Target, an acyl carrier protein from Streptosporangiaceae: MIVRIVPVHRFYGSSLVIRQQISEQVRQLILAQRISAEIREVPESASLTYDLGLDSLQLASLIAAIKEKIADMEFTPWYVDSGRNGQDTVGGLVDYIAERVVRTPADTVADQS
Starting binder, a 75-residue minibinder: QSLAAIIEVFLIALYHYILFNLLDEETGEDEDEKIIERAVRPYARHFKAPLGENADSAIRELKRELKELLRARRQ

The two are predicted to dock like this:
Amino acid sequence: MIVRIVPVHRFYGSSLVIRQQISEQVRQLILAQRISAEIREVPESASLTYDLGLDSLQLASLIAAIKEKIADMEFTPWYVDSGRNGQDTVGGLVDYIAERVVRTPADTVADQS
Amino acid sequence: QSLAAIIEVFLIALYHYILFNLLDEETGEDEDEKIIERAVRPYARHFKAPLGENADSAIRELKRELKELLRARRQ
Repeated sequence: MIVRIVPVHRFYGSSLVIRQQISEQVRQLILAQRISAEIREVPESASLTYDLGLDSLQLASLIAAIKEKIADMEFTPWYVDSGRNGQDTVGGLVDYIAERVVRTPADTVADQS
Repeated sequence: QSLAAIIEVFLIALYHYILFNLLDEETGEDEDEKIIERAVRPYARHFKAPLGENADSAIRELKRELKELLRARRQ
């Protein structure tokens, strides 16, 4: 159940500010997956699969990029819970990451003093 | 990327592929092994380089985990 979470990037500020930073990074990584040229914005309400149309390889590439650049954590529980029915929204993914990054050991503040 | 991280990326990709391309409302649990084999076969070529010498054991693990995910989804 509990997964090992290793933040790759240091996040500073309140939990709201940290969430905003994660949201910005996730949206940029989604745009990098070369989704439809007509999609220029990635709203948090958009489903990765139903609205943005990510296929399996693009989804894999996105998750790999998030692990590399944001936080190396487990995403299977999120995807299993959210996937088929369009509940796999950008905002839901951001929330999932933020909840676990903020709960990473307290020395994230002390560690990077 | 750790081996575990690579395996999870492949697991998510294969599960997505199955859900969107191979499952429908009429697909029963008795077809899961065939569906998993159909999904894994074409994707194995895409994943073999990152998995290296661990490819065969990782593919067996992916198939086992996919079977469990599909079973859990039906419950």

Acyl carrier proteins ferry growing acyl chains on a prosthetic group attached to a conserved serine. The structures and binding outcomes described here are all computed, not measured, so experiments could disagree with them.

The site on the target combines helical residues (T49, S56, L57, L59, A60, I63, A64, K67, F75, T76, Y79 and V80) with loop residues (L54, D55, E74 and R84). It offers a greasy centre around L59, I63, F75 and Y79, a positive charge at K67 and polar groups at S56 and T76. In the starting design, the binder's first helix supplies most of the contacts. Binder E8 pairs with K67, V9 and I12 cover the greasy centre, and H16 reaches L54, S56 and Y79. Y43 and H46 on the second helix meet S56 and L57, while L69 and R73 on the third lie near V80 and R84. This design is the first current lead, and each variant is compared with the lead of its moment.

Following S2→A/V9→W/Y43→S, the modelled complex shows severely impaired binding, and the current lead stays. In the lead, V9 on the first helix packs against A60, I63, A64 and K67, and Y43 on the second hydrogen-bonds to S56 and packs on S56 and L57. S2, in the leading loop, has no steady contact. The variant is not placed confidently, so its new contacts cannot be read. The bulk of tryptophan may not fit where valine did, but the three substitutions are not separated.

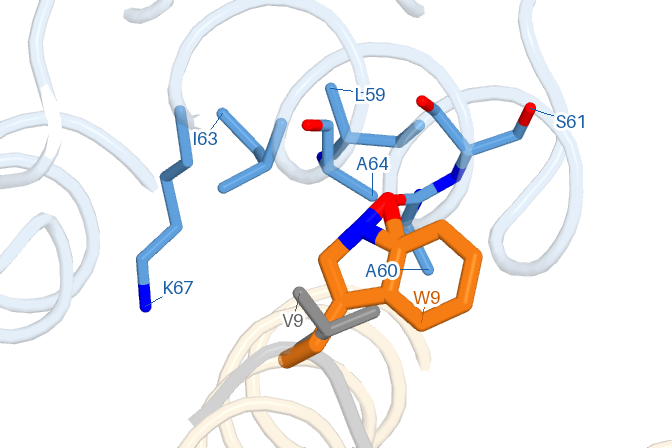
V9→W on the binder, with the old side chain in gray, the new one in orange and target residues, including A60, I63, A64 and K67, in blue. These views use one predicted model apiece and draw its polar contacts as dashes; the text follows the consensus of the predictions, so the two can differ.

Introducing I12→Q into the binder greatly decreases its predicted affinity for the target, so the lead is retained. I12 sits mid-way along the first helix and packs on L59, I63, F75, T76 and Y79. No reliable placement is available for Q12. As the only substitution, it carries the whole loss, and the likely reason is that a polar side chain suits this mostly greasy surface poorly.

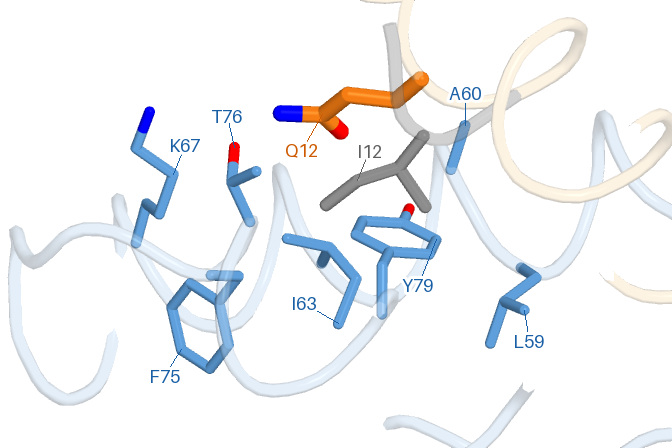
I12→Q on the binder, facing target residues L59, I63, F75, T76 and Y79.

On the model's reading, E8→K/A13→L/Y43→W is a large loss for binding, and the lead does not change. E8, near the start of the first helix, forms a salt bridge with K67 and hydrogen bonds with F75 and T76. A13 packs on S56, and Y43 contacts S56 and L57. The variant's pose is too uncertain to show what replaces these contacts. Lysine at position 8 would set a positive charge near K67, a plausible contributor, though the other two substitutions may also matter.

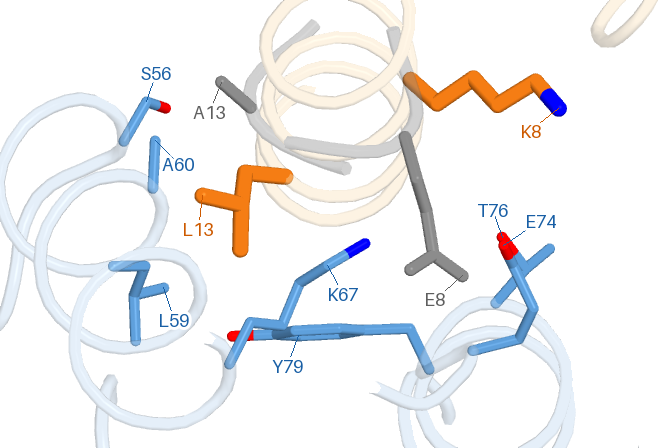
E8→K and A13→L on the binder, near target residues S56, A60, K67, E74 and T76.

What is modelled next is L69→V, and it appears to leave binding to the target about unaffected; the lead is kept. Position 69, on the third helix, packs on V80 before and after. Elsewhere L11 gains packing on T76, while I12 loses Y79 and Y43 loses its packing on S56 and L57. Valine is smaller but still greasy, which probably explains why the V80 contact survives.

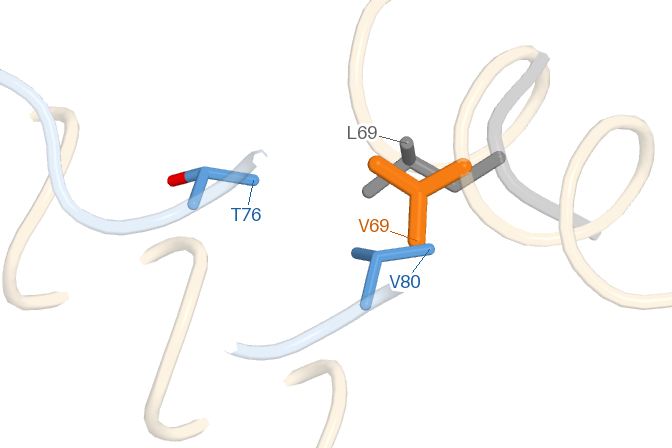
L69→V on the binder, beside target residues T76 and V80.

Owing to A5→L/Y17→I/Y43→F, the complex is predicted to weaken greatly, and the lead stands. A5 packs on K67 from the first helix, Y17 makes only marginal contact with S56, and Y43 both hydrogen-bonds to S56 and packs on S56 and L57. None of the new side chains has a trustworthy position. Phenylalanine lacks the hydroxyl of tyrosine and so cannot keep a side-chain hydrogen bond to S56, but the loss cannot be assigned to it alone.

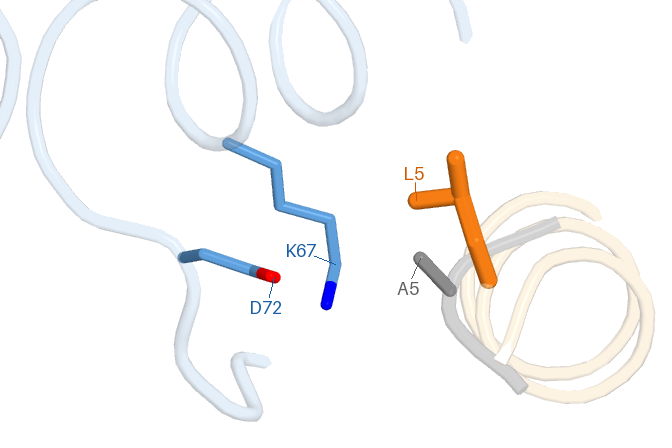
A5→L on the binder, near target residues K67 and D72.

Following Y43→H, the modelled complex shows improved binding, and the variant becomes the current lead. On the second helix, H43 keeps the hydrogen bond to S56 and the packing on L57 but gives up packing on S56. Y17, on the first helix, now packs on S56 instead. Histidine is smaller than tyrosine yet still polar and aromatic, which may let it hold the bond while leaving room for Y17.

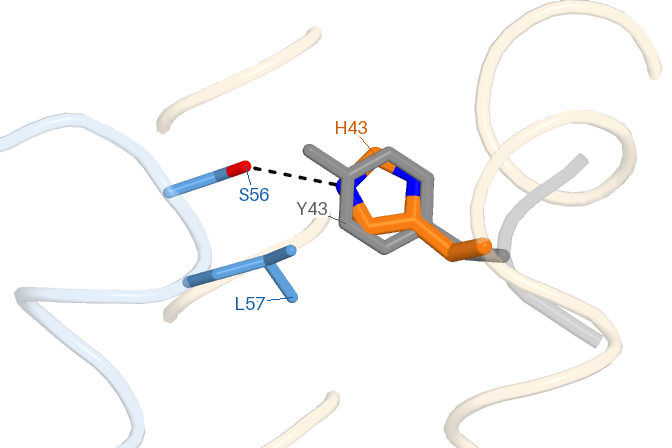
Y43→H on the binder, next to target residues S56 and L57.

Introducing Y17→N into the binder decreases its predicted affinity for the target, so the lead with H43 remains. Y17 packs on S56 from the first helix; N17 loses that packing, though its backbone hydrogen-bonds to S56. H16 gains a hydrogen bond to S56 but loses one to Y79 and its packing on T49, and V9 loses I63. The small, polar asparagine probably covers less surface than tyrosine, and the new bonds do not make up for it.

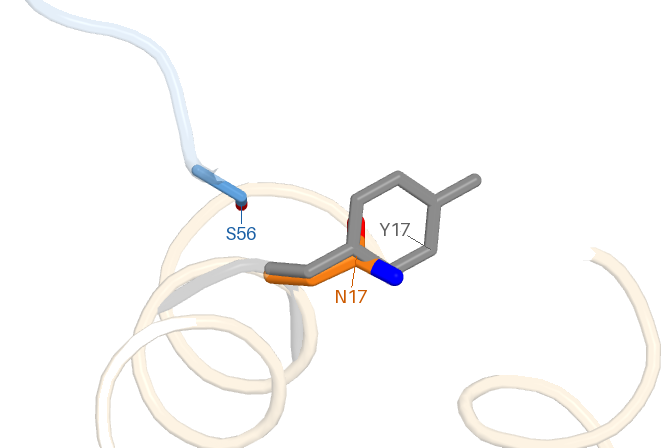
Y17→N on the binder, at target residue S56.

As the model has it, Q1→R/A13→F/Y15→M is a loss for binding, and the lead is unchanged. In the loop before the first helix, Q1 hydrogen-bonds to the backbone of A64; R1 has no steady contact. F13 extends the packing on S56 to L57 and A60, whereas M15 keeps Y79 but drops V80. E8 and I12 lose packing on T76, and V9 loses I63, although H16 and the backbone of Y17 gain hydrogen bonds to S56. The larger F13 may disturb its neighbours, but no single substitution can be blamed.

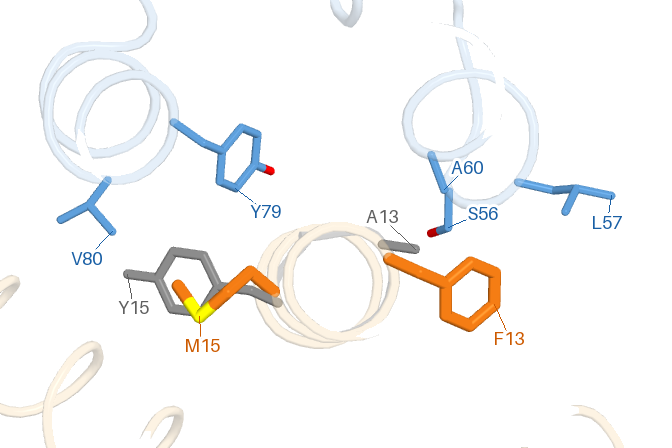
A13→F and Y15→M on the binder, around target residues S56, L57, A60, Y79 and V80.

What is modelled in this case is E8→D/I12→V/R73→Y, and it appears to enhance binding to the target; this variant becomes the current lead. D8 keeps the salt bridge with K67 and the hydrogen bonds with F75 and T76, adds one from its own backbone to T76, and packs on K67 and E74 but no longer on F75 or T76. V12 loses only I63. On the third helix, R73 sits near R84 with little contact, while Y73 packs on R84 and hydrogen-bonds to it through its backbone. L11 also gains T76, and A13 gains A60. Removing a positive charge beside R84 may help, but the three substitutions share the credit.

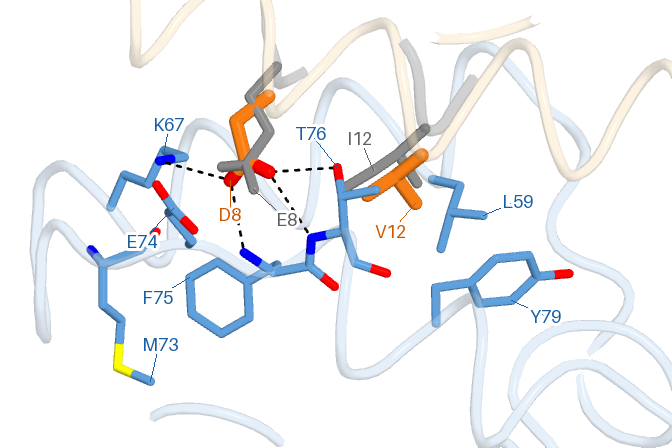
E8→D and I12→V on the binder, with target residues L59, K67, E74, F75, T76 and Y79.

Owing to L14→Q/A44→E/K48→R, the complex is predicted to weaken greatly, and the lead is not replaced. None of the three positions, one on the first helix and two on the second, has a steady target contact in the lead, and Q14 gains only a marginal one with S56. The losses lie elsewhere: A5 no longer packs on K67, H16 loses its hydrogen bond to Y79, and H43 loses its bond to S56. The contacts do not show which substitution causes this.

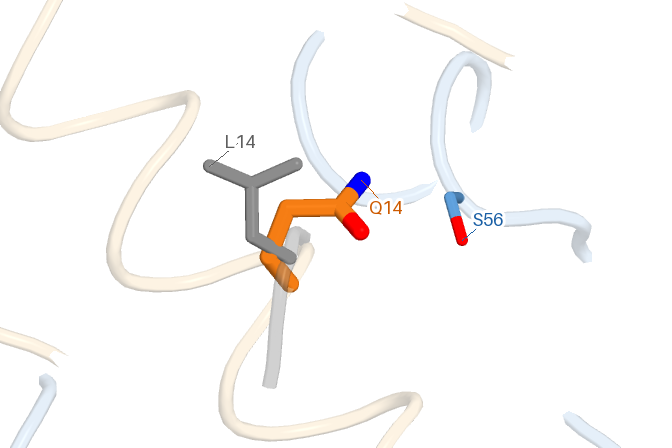
L14→Q on the binder, near target residue S56.

Following E25→P, the modelled complex shows essentially unchanged binding, and the lead is kept. Position 25 lies in a loop and has no steady target contact with either residue. That distance from the interface is the likely reason for the small effect.

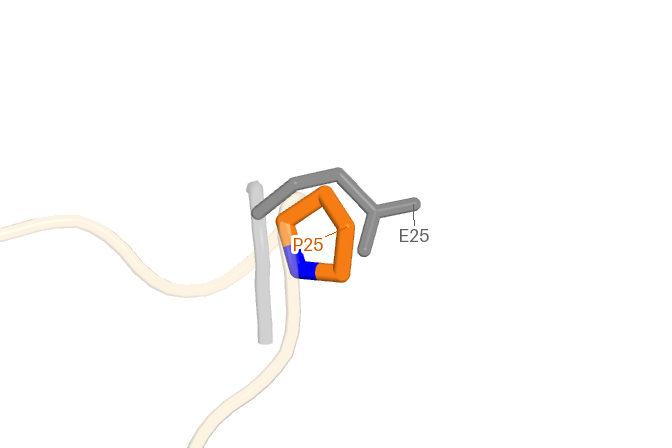
E25→P on the binder, with no target residue close enough to be drawn.

Introducing K34→A into the binder leaves its predicted affinity for the target about unchanged, so the lead stays as it is. K34 is on the second helix and does not steadily touch the target, and neither does A34. The substitution removes a positive charge, but apparently where the target does not sense it.

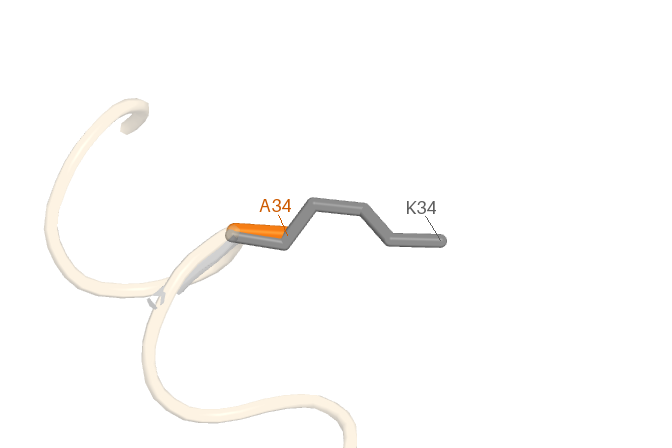
K34→A on the binder, with no target residue close enough to be drawn.

By the model's account, D8→N is a large loss for binding, and the lead holds. D8 forms a salt bridge with K67, packs on K67 and E74, and hydrogen-bonds with F75 and T76. The variant has no dependable pose of its own. Asparagine is close to aspartate in size but carries no charge, so the lost attraction to K67 is the probable cause.

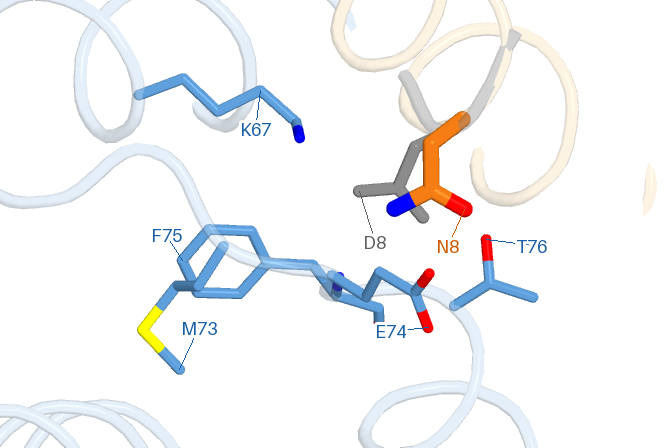
D8→N on the binder, laid onto the earlier design's pose, with target residues K67, E74, F75 and T76.

What is modelled here is A5→S/A13→G/L62→I, and it appears to leave binding to the target about unaffected; the lead is retained. S5 replaces packing on K67 with hydrogen bonds to K67 and D72. G13 keeps only slight contact with S56 and A60, V12 gains I63, and position 62 on the third helix has no steady contact before or after. The polar gain at S5 may offset the packing lost at G13, though the combined result cannot confirm it.

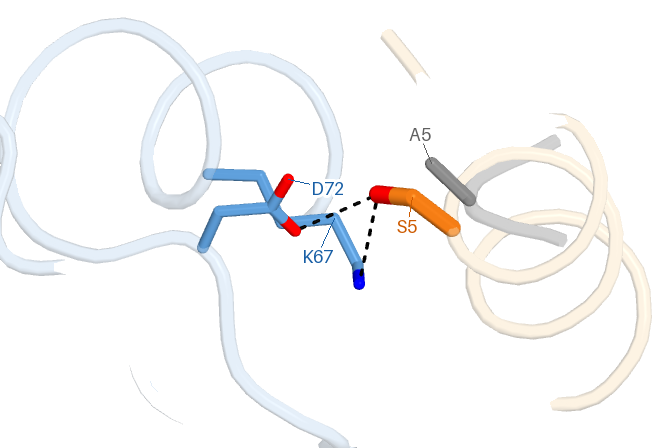
A5→S on the binder, beside target residues K67 and D72.

Owing to D8→V/V12→M/Y15→L, the complex is predicted to weaken greatly, and the lead remains. D8 brings the salt bridge with K67, V12 packs on L59, F75, T76 and Y79, and Y15 packs on Y79 and V80. The variant's arrangement is not resolved with confidence. Valine at position 8 cannot pair with K67, which probably contributes, but the other two changes are not ruled out.

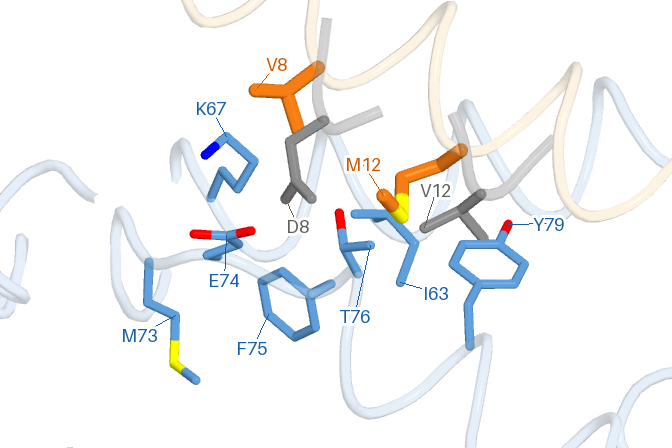
D8→V and V12→M on the binder, near target residues K67, E74, F75, T76 and Y79.

Following Q1→A/A5→P/Y17→I, the modelled complex shows severely impaired binding, and the lead carries on. Q1 hydrogen-bonds to the backbone of A64, A5 packs on K67, and Y17 packs on S56. Their replacements cannot be placed reliably. Proline tends to disrupt helices, and position 5 lies in the first helix, so it is a reasonable suspect, though not an isolated one.

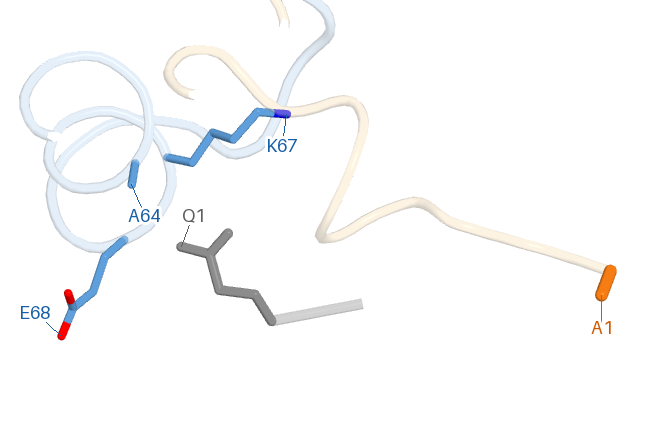
Q1→A on the binder, laid onto the earlier design's pose, near target residues A64, K67 and E68.

Introducing H16→L into the binder greatly decreases its predicted affinity for the target, and the lead is kept. H16 packs on T49, S56, L59 and Y79 and hydrogen-bonds to Y79. L16 has no confident position. Leucine is greasy but cannot hydrogen-bond through its side chain, which likely accounts for at least part of the loss.

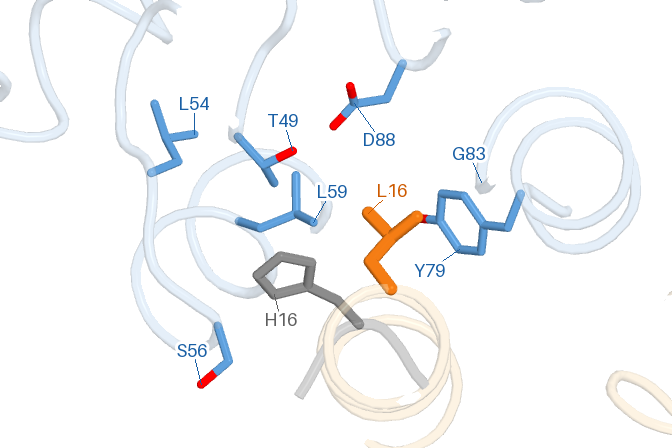
H16→L on the binder, among target residues T49, S56, L59 and Y79.

The overall best design is therefore the lead carrying Y43→H and E8→D/I12→V/R73→Y, predicted to bind far better than the starting design.

Final binder: QSLAAIIDVFLVALYHYILFNLLDEETGEDEDEKIIERAVRPHARHFKAPLGENADSAIRELKRELKELLRAYRQ

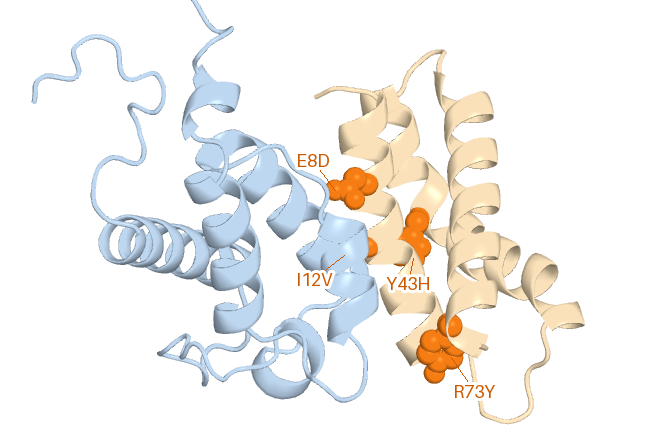
The whole final complex, with the target in pale blue, the binder in pale orange and the side chains that differ from the start as orange spheres.

For this target, the predictions favor a first helix that carries most of the interface. Position 8 needs a negative charge facing K67: glutamate and aspartate both serve, and the loss with asparagine alone argues against a neutral replacement. Position 12 needs a greasy side chain against L59, F75 and Y79; isoleucine and valine are accepted and glutamine is not, while methionine is tested only alongside other changes. Position 16 favors histidine, which combines packing with a hydrogen bond to Y79, over leucine.

Position 17 favors tyrosine over asparagine against S56; isoleucine appears only in losing combinations. At position 43, histidine is preferred to tyrosine, while serine, tryptophan and phenylalanine are untested on their own. Position 69 needs only a modest greasy residue against V80. Tyrosine at position 73 looks preferable to a positive charge beside R84, though its benefit is not isolated.

Doubt remains at V9, Q1 and Y15, whose replacements appear only in losing groups, so keeping them is the cautious choice. Small residues are tolerated at positions 5 and 13, at least together, while larger ones there occur only in losing groups. Positions 25 and 34, away from the target, accept the single changes tried, but the group at 14, 44 and 48 warns that lack of contact does not guarantee freedom to change.